Nanobody variants against a bacterial polymerase beta nucleotidyltransferase domain-containing protein

The starting design was a 126-residue nanobody, modelled with all three CDRs against a strand and the neighbouring helices of a bacterial polymerase beta nucleotidyltransferase domain-containing protein. The target sequence may represent just one domain of that protein.

Target: MDRKTIKKPLNQFVRKVVKTVNPDSIILYGSFARGEASTWSDIDLAVVGSKKLNELDKIANSIHSRFCFDIRGYKKDEFKKINPLSIYSEIKKEGIILYSKN

Starting design: QVQLVESGGGLVQPGGSLRLSCAASGFDFTIEIISFLGWFRQAPGQGLEAVAAINTFVGTTYYADSVKGRFTISRDNSKNTLYLQMNSLRAEDTAVYYCAAGVPTVATGTLEVLYWGQGTLVTVSS

Predicted complex (target, then binder):
């Protein structure tokens, strides 16, 4: 399953998140970023520069999508320190930047 | 498939203005997510330089220091067209200008251009 099936919910998510929390960046990772998604996959997103998870979850819940959002928030400093041997190394290795402030 | 076709290049005197257009077609996002549209240029004997870019989700713009205040990037969503307004042109702006579409990756930390136009020549000469 390719990334085209999530294009519309991604556009909605990115626009709302930027407007609401003004993050440093928004990154798609996981199976959709690798082009390996199945019908059971989540849309895996990292929001760097905000840990306002309640706001991010409200945004995700407002969007109609076949696939569930799995959202992780990081402060900027925290994101720089991600251990490459952890599950968060997927973001560093395979992440696709949907938005960056700079 | 995505196609990018530039137009508007030509010969212009220093201090003049020119507007480049890039018609984008094939918005079948079945293949790739595109997060930036932009303009790059290559002067004779020089490397490729990013000139300006716009984010496709929220419209945030970026400019090279050498063109800030003189060039303006914009997009008409209804016409699926990217523009570069170039004012106060200088001899050093002489280059082939390329329209580009891409996405940055975390691993490289740089803009990855997925689609290039064929280029349009801008010559600034007395």
């Amino acid at each position: 399953m390719d990334r085209k099936t999530i294009k519309k919910p991604l556009n909605q998510f990115v626009r709302k998140v930027v407007k609401t929390v003004n993050p440093d960046s928004i990154i798609l990772y996981g199976s959709f970023a690798r082009g390996e998604a199945s019908t059971w996959s989540d849309i895996d997103l990292a929001v760097v520069g905000s840990k306002k998870l309640n706001e991010l979850d409200k945004i995700a819940n407002s969007i109609h999508s076949r696939f569930c959002f799995d959202i992780r928030g990081y402060k900027k400093d925290e994101f720089k320190k991600i251990n490459p041997l952890s599950i968060y190394s997927e973001i560093k290795k395979e992440g696709i930047i949907l938005y960056s402030k700079n | 498939q995505v196609q990018l076709v530039e137009s508007g290049g030509g010969l212009v005197q220093p201090g003049g203005s020119l507007r480049l257009s890039c018609a984008a077609s094939g918005f079948d996002f079945t293949i790739e997510i595109i997060s930036f549209l932009g303009w790059f240029r290559q002067a004779p004997g020089q490397g490729l330089e990013a000139v300006a870019a716009i984010n496709t989700f929220v419209g945030t713009t970026y400019y090279a220091d050498s063109v800030k205040g003189r060039f303006t990037i914009s997009r008409d969503n209804s016409k699926n067209t990217l523009y570069l307004q170039m004012n106060s042109l200088r001899a050093e702006d002489t280059a082939v200008y390329y329209c580009a579409a891409g996405v940055p990756t975390v691993a490289t930390g740089t803009l990855e251009v997925l689609y290039w136009g064929q280029g349009t020549l801008v010559t600034v000469s007395s």

Residues are numbered sequentially along each chain, not by an antibody scheme. The binder gripped the target's main chain in and around the strand from I96 to Y99. The side chains of binder S35, N55 and Y62 hydrogen-bonded to the backbone of target I97, L98 and S100, respectively. In CDR3, the backbones of P104, V106 and A107 paired with those of target I97, G95 and K92.

Packing surrounded these bonds. Binder F57 and V58 in CDR2 lay between the strand and the target helix carrying N11, V14, R15 and V18. Binder I33 rested on target R3, binder V103 on target I96, and binder V106 among target I27, K92, G95 and I97.

Every structure and outcome here came from computation, with nothing measured at the bench. Each mutant was made from the best design so far, called the template, and compared with it. All edits were to the binder.

1. F29Y/S35R made predicted binding much weaker. In CDR1, F29 had only grazed target K7, whereas S35 had bonded to the backbone of target I97 and rested against L98. The mutant could not be placed reliably, so its contacts were unknown. A long arginine may not fit where serine sat so close to the strand, but the two edits were not separated, and neither was kept.

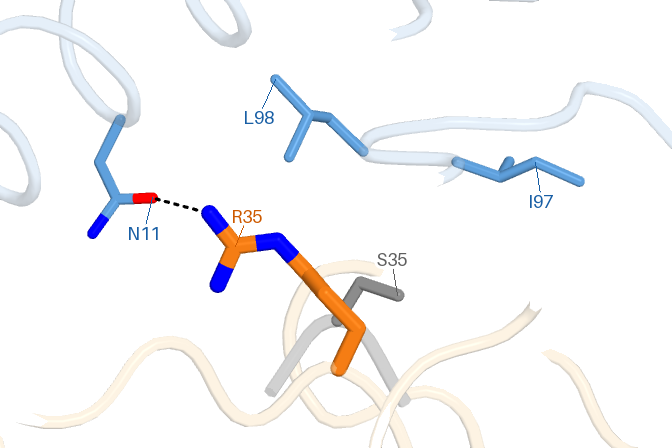
Binder edit S35R is shown near target N11, I97 and L98, with the old side chain gray, the new one orange and target residues blue, as in all the close-ups. Here and below, any dashes link polar atoms that lie close in one sampled model; the description keeps to bonds found in a majority of the models.

2. I33V left computed binding about the same. The shorter CDR1 side chain still lay against target R3 and also touched L10. Valine keeps the branched, nonpolar character of isoleucine, which probably explains why losing one carbon mattered little. The template retained I33.

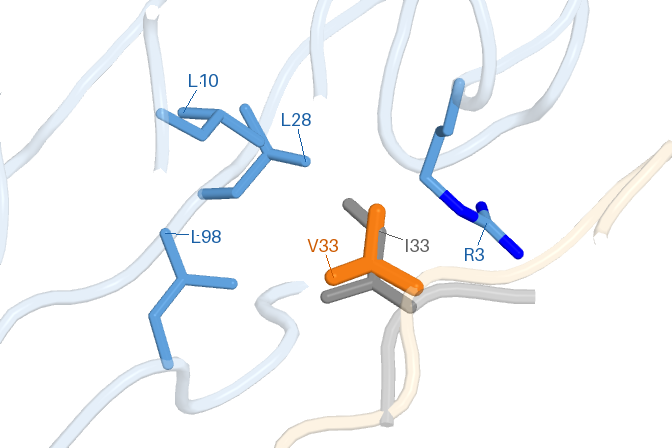
Binder edit I33V is shown with target R3, L10, L28 and L98.

3. With E32A/F57L, computed binding went down sharply. E32 in CDR1 had made no consistent contact, while the ring of F57 had covered target N11, V14 and L98, spanning helix and strand. No dependable pose emerged for the mutant. Leucine offers less flat surface than phenylalanine, making it the likelier cause, although the lost charge at binder position 32 may have contributed. The pair was dropped.

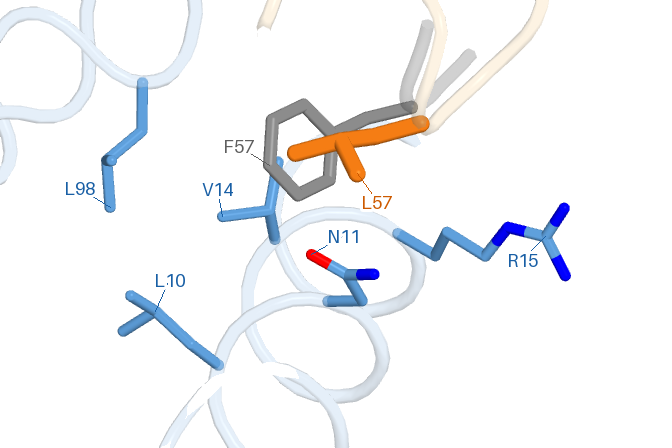
Binder edit F57L is shown among target L10, N11, V14, R15 and L98.

4. E32D/V58L was predicted to weaken binding greatly and was set aside. The first edit shortened an acidic side chain with no regular partner. The second enlarged a CDR2 residue nestled against target R15, V18 and Y99. Leucine is longer than valine and branches farther from the backbone, so it may have fitted poorly, but the mutant's placement was too uncertain to show this.

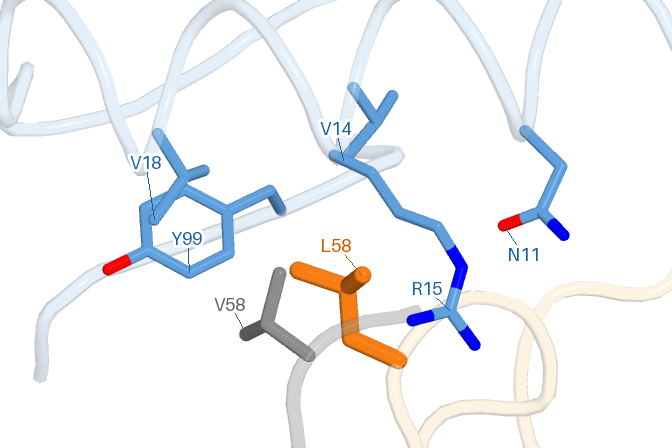
Binder edit V58L is shown beside target N11, V14, R15, V18 and Y99.

5. S35H alone sent computed binding far down, and the template kept its serine. The small hydroxyl side chain had reached the backbone of target I97 while fitting beside L98; with histidine, the binder found no convincing position. Histidine can also form hydrogen bonds, so size and geometry were the more probable problems. That reading also fitted the arginine in mutant 1.

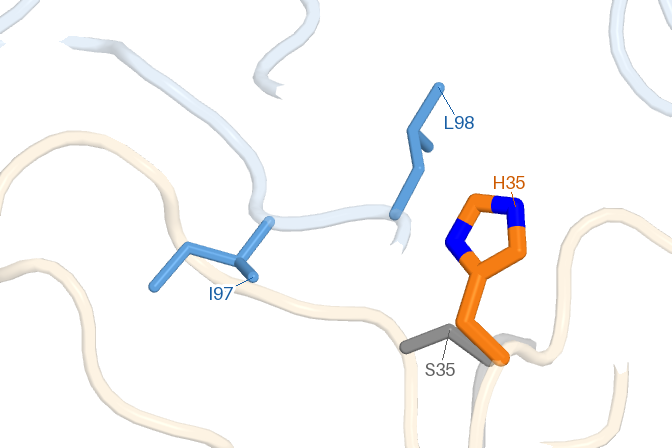
Binder edit S35H is shown by target I97 and L98, with the mutant laid onto the template's pose.

6. Predicted binding was much weaker for I33E/F57L, which was not kept. These edits altered the CDR1 contact with target R3 and the CDR2 contact with target N11, V14 and L98. Glutamate could in principle pair with the arginine, but there was no trustworthy pose to support that. Both mutants containing F57L fared badly, though neither tested it alone.

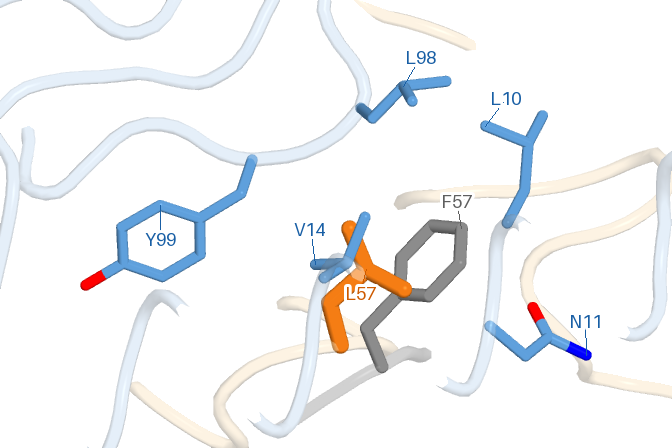
Binder edit F57L is shown with target L10, N11, V14, L98 and Y99, with the mutant superimposed on the template's pose.

7. T30D/V106D was predicted to weaken binding, leaving the template unchanged. T30 in CDR1 had lacked a stable contact. V106 in CDR3 had sat among target I27, K92, G95 and I97, with a main-chain hydrogen bond to G95. The new contacts could not be assigned with confidence. Placing a carboxylate between two isoleucines would plausibly be costly even with a lysine nearby, but its effect was not isolated from that of T30D.

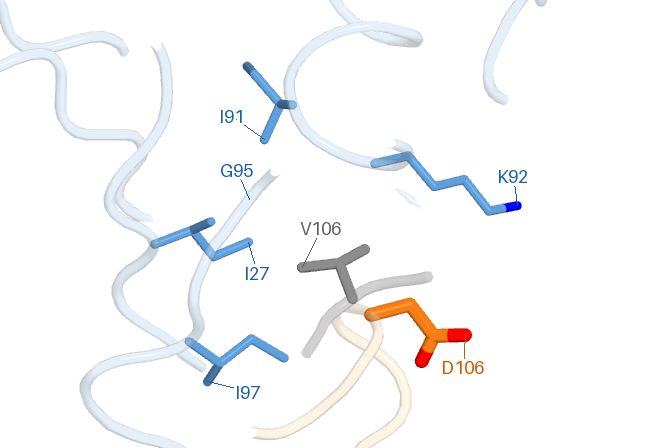
Binder edit V106D is shown among target I27, I91, K92, G95 and I97.

8. P104V made predicted binding stronger, and this mutant became the template. Like proline, valine at this CDR3 position lay against target I97 and shared a backbone hydrogen bond with it. Elsewhere, binder V58 lost its contact with target R15. These contacts did not explain the gain. Releasing the constraint of the proline ring may have let the loop settle differently.

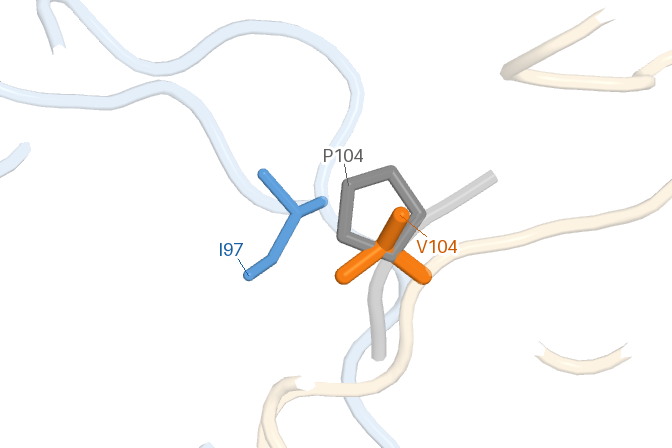
Binder edit P104V is shown next to target I97.

9. Computed binding went down with F57S. In the template, the phenylalanine had touched target K7, L10, N11, V14 and L98, and its backbone had bonded to R15. Serine kept the contact with target V14 and formed a hydrogen bond to N11, but lost the rest. The backbone of binder I34 gained a bond to target K7, and binder V58 returned to target R15. These additions apparently could not replace the broad surface of the ring, and F57 stayed.

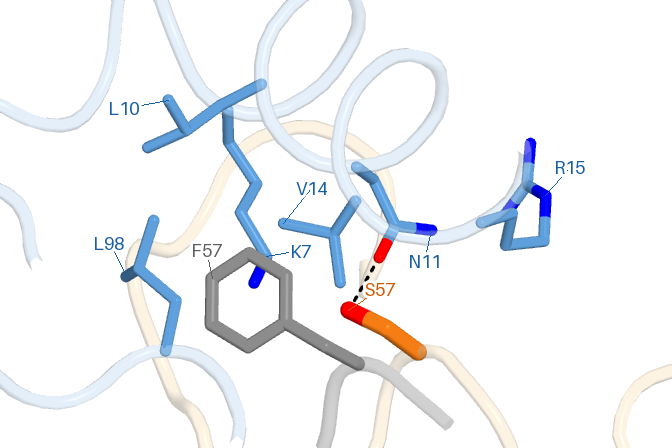
Binder edit F57S is shown with target K7, L10, N11, V14, R15 and L98.

10. I31S was predicted to strengthen binding and joined P104V in the template. The CDR1 isoleucine had only brushed target K4 and K7, whereas the serine made a backbone hydrogen bond to target R3. Binder V58 regained target R15. Meanwhile, binder E32 lost its packing and salt bridge with target K4, and binder I33 lost target I6. Replacing a poorly buried hydrophobic side chain with a small polar one may have helped the loop sit better along the helix, even at the cost of a salt bridge.

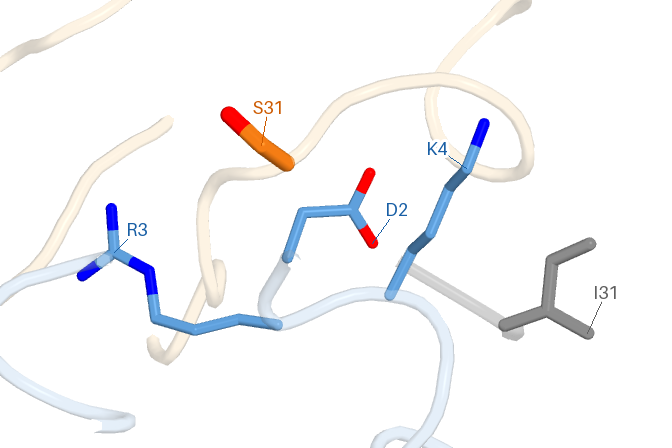
Binder edit I31S is shown near target D2, R3 and K4, with the old binder laid onto the new pose.

11. For V103D/V104L, computed binding went down steeply, and both edits were discarded. The two CDR3 valines had covered target I96 and I97, respectively, and the second had also bonded to the strand's backbone. The mutant had no well-defined pose. A charge against target I96 was one plausible cause and the extra length of leucine another; this pair could not distinguish them.

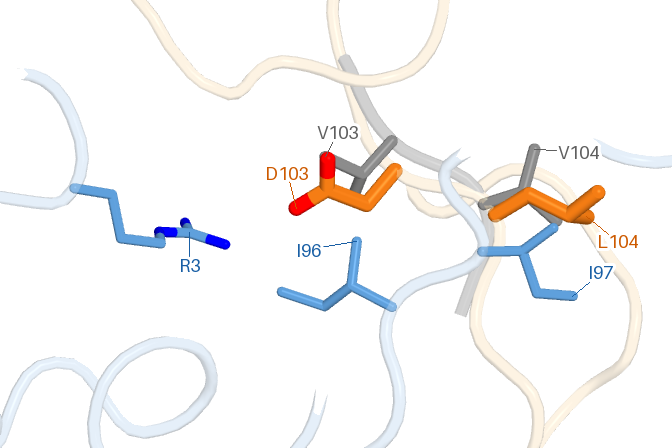
Binder edits V103D/V104L are shown with target R3, I96 and I97.

12. I33D/T56Y gave much weaker predicted binding and was not carried forward. D33 in CDR1 stayed against target R3 and added a salt bridge to it. In CDR2, T56 had scarcely reached target N11, while Y56 leaned on target K7. Binder Y62 gained a bond to the backbone of target S100 and a contact with N102, but binder S31 lost its bond to target R3. The contacts alone did not account for so large a drop. The cost of stripping water from aspartate, or a loop displaced by tyrosine, may have outweighed the new interactions.

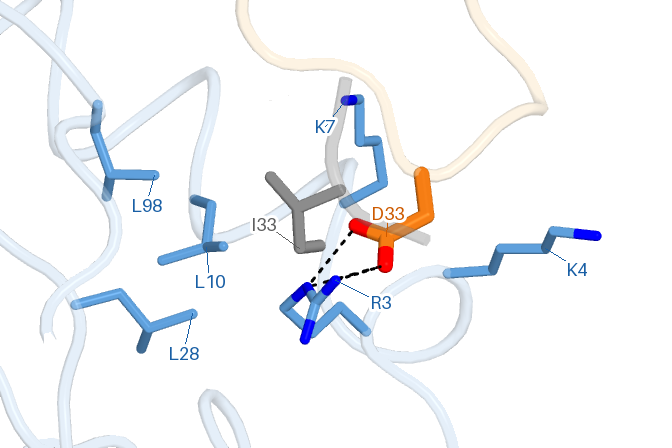
Binder edit I33D is shown among target R3, K4, K7, L10, L28 and L98.

13. A107P was predicted to weaken binding severely, so alanine remained. In the template this CDR3 residue had made only light contact with target K92 and K93, and the mutant could not be positioned with any certainty. Proline restricts the main chain and removes its amide hydrogen. Either change could have disturbed the loop beside the closely packed binder V106.

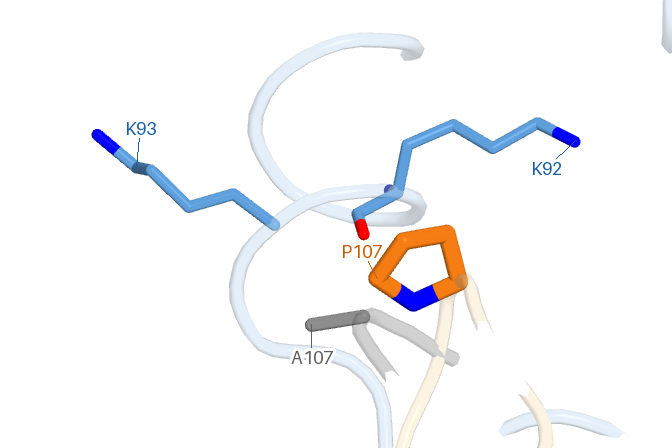
Binder edit A107P is shown beside target K92 and K93.

14. With S31D/N55V, predicted binding was far weaker, and the template stood. S31 in CDR1 had made a backbone bond to target R3, and the side chain of N55 in CDR2 had bonded to the backbone of target L98. The mutant's pose was unreliable. A valine side chain cannot replace that bond to the strand, which offered a likely explanation, though the aspartate could also have played a part.

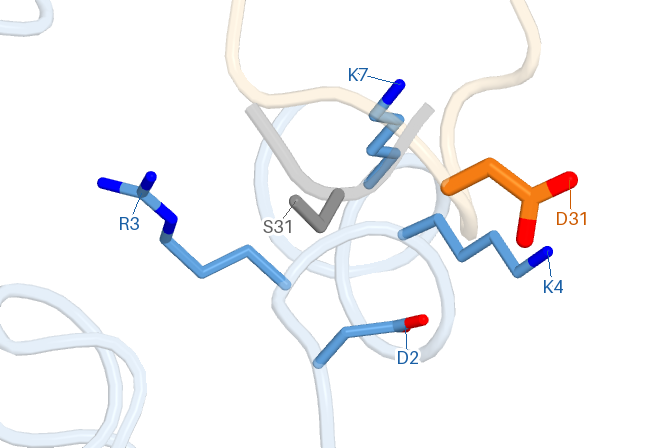
Binder edit S31D is shown near target D2, R3, K4 and K7, with the mutant overlaid on the template's pose.

15. A107Y brought computed binding down and was not retained. Where alanine had just skimmed target K92 and K93, tyrosine formed a main-chain hydrogen bond with K92, so the contacts gave no clear reason for the loss. The ring found no packing partner of its own. Together with A107P, this suggested that the position suited a small residue with an unconstrained backbone.

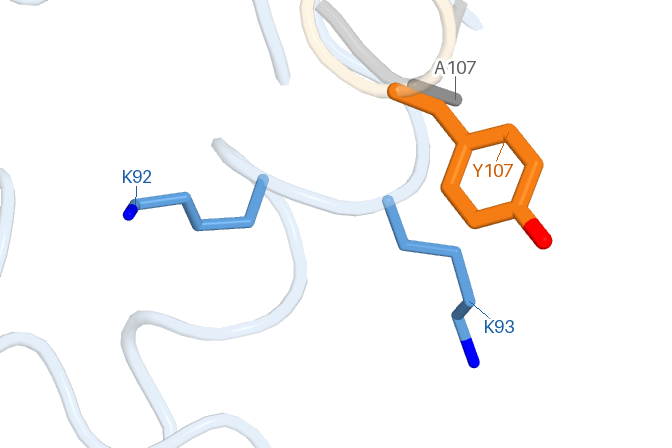
Binder edit A107Y is shown with target K92 and K93.

16. Computed binding went up with V104P/T105R, which became the template. The restored proline kept the backbone bond and packing with target I97. Next to it in CDR3, T105 had hardly met target G95 and I97, whereas R105 lay against target I96, presumably using the nonpolar stem of its side chain. Binder S35 gained packing with target L98 and binder A107 with target K93, while binder F57 lost target L10. Because valine had earlier outperformed proline, the arginine was a plausible source of the gain, but it was never tested alone.

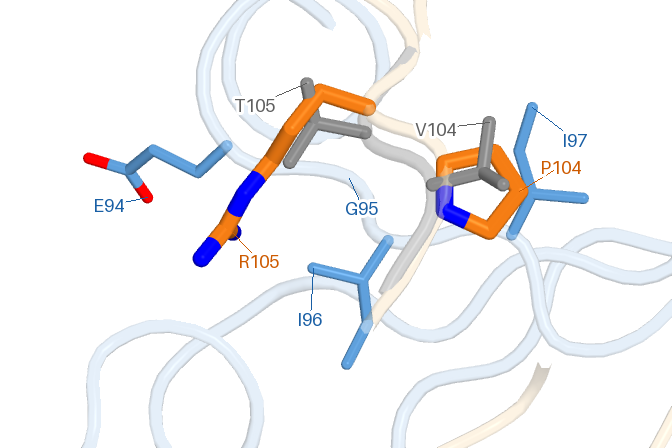
Binder edits V104P/T105R are shown along target E94, G95, I96 and I97.

17. V58L by itself made predicted binding much weaker, and valine was kept. Leucine preserved the CDR2 contacts with target R15, V18 and Y99 and added V14, and binder F57 regained target L10. However, binder E32 lost a backbone bond to target K7, and binder S35 lost its packing with target L98. The larger side chain may have pushed the binder out of its preferred seat. This agreed with mutant 4 and showed that V58L needed no second edit to cause a large predicted loss.

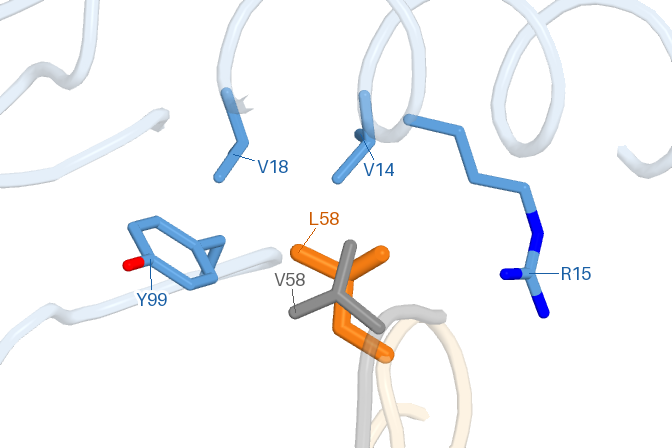
Binder edit V58L is shown among target V14, R15, V18 and Y99.

The best design overall was mutant 16. It differed from the start by I31S/T105R, since position 104 had returned to proline. Its predicted binding was much stronger than that of the starting design, although the interface was modelled with only moderate confidence.

Final design: QVQLVESGGGLVQPGGSLRLSCAASGFDFTSEIISFLGWFRQAPGQGLEAVAAINTFVGTTYYADSVKGRFTISRDNSKNTLYLQMNSLRAEDTAVYYCAAGVPRVATGTLEVLYWGQGTLVTVSS

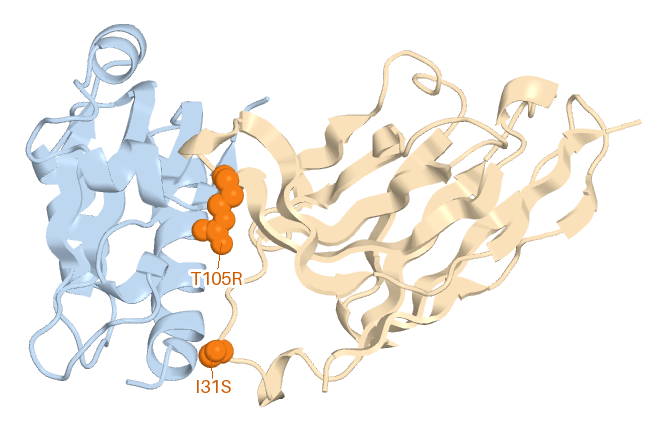
The whole final complex is shown with the target pale blue, the binder pale orange and the side chains that differ from the start as orange spheres.

Taken together, the predictions favored a binder that hydrogen-bonded to the backbone of the target strand and covered the nonpolar side chains around it. The bonds came from a small serine at binder position 35, asparagine at 55 and the CDR3 main chain at 104, 106 and 107. The cover came from an aromatic ring at binder position 57 and compact valines at 58, 103 and 106. Proline and valine both served at binder position 104, with proline accompanied in the best design by an arginine at 105 that reached target I96. In CDR1, which met target K4 and K7 through backbone bonds in the final design, the predictions favored serine over isoleucine at 31 and accepted isoleucine or valine at 33.

Single edits argued against extra bulk at binder positions 35, 58 and 107, proline at 107, and exchanging the ring at 57 for serine. Paired edits argued, less conclusively, against acidic residues at binder positions 33, 103 and 106 and against removing the polar side chain at 55. An added contact or salt bridge did not ensure stronger predicted binding; the predictions favored side chains that preserved the close fit along the target's strand and helix.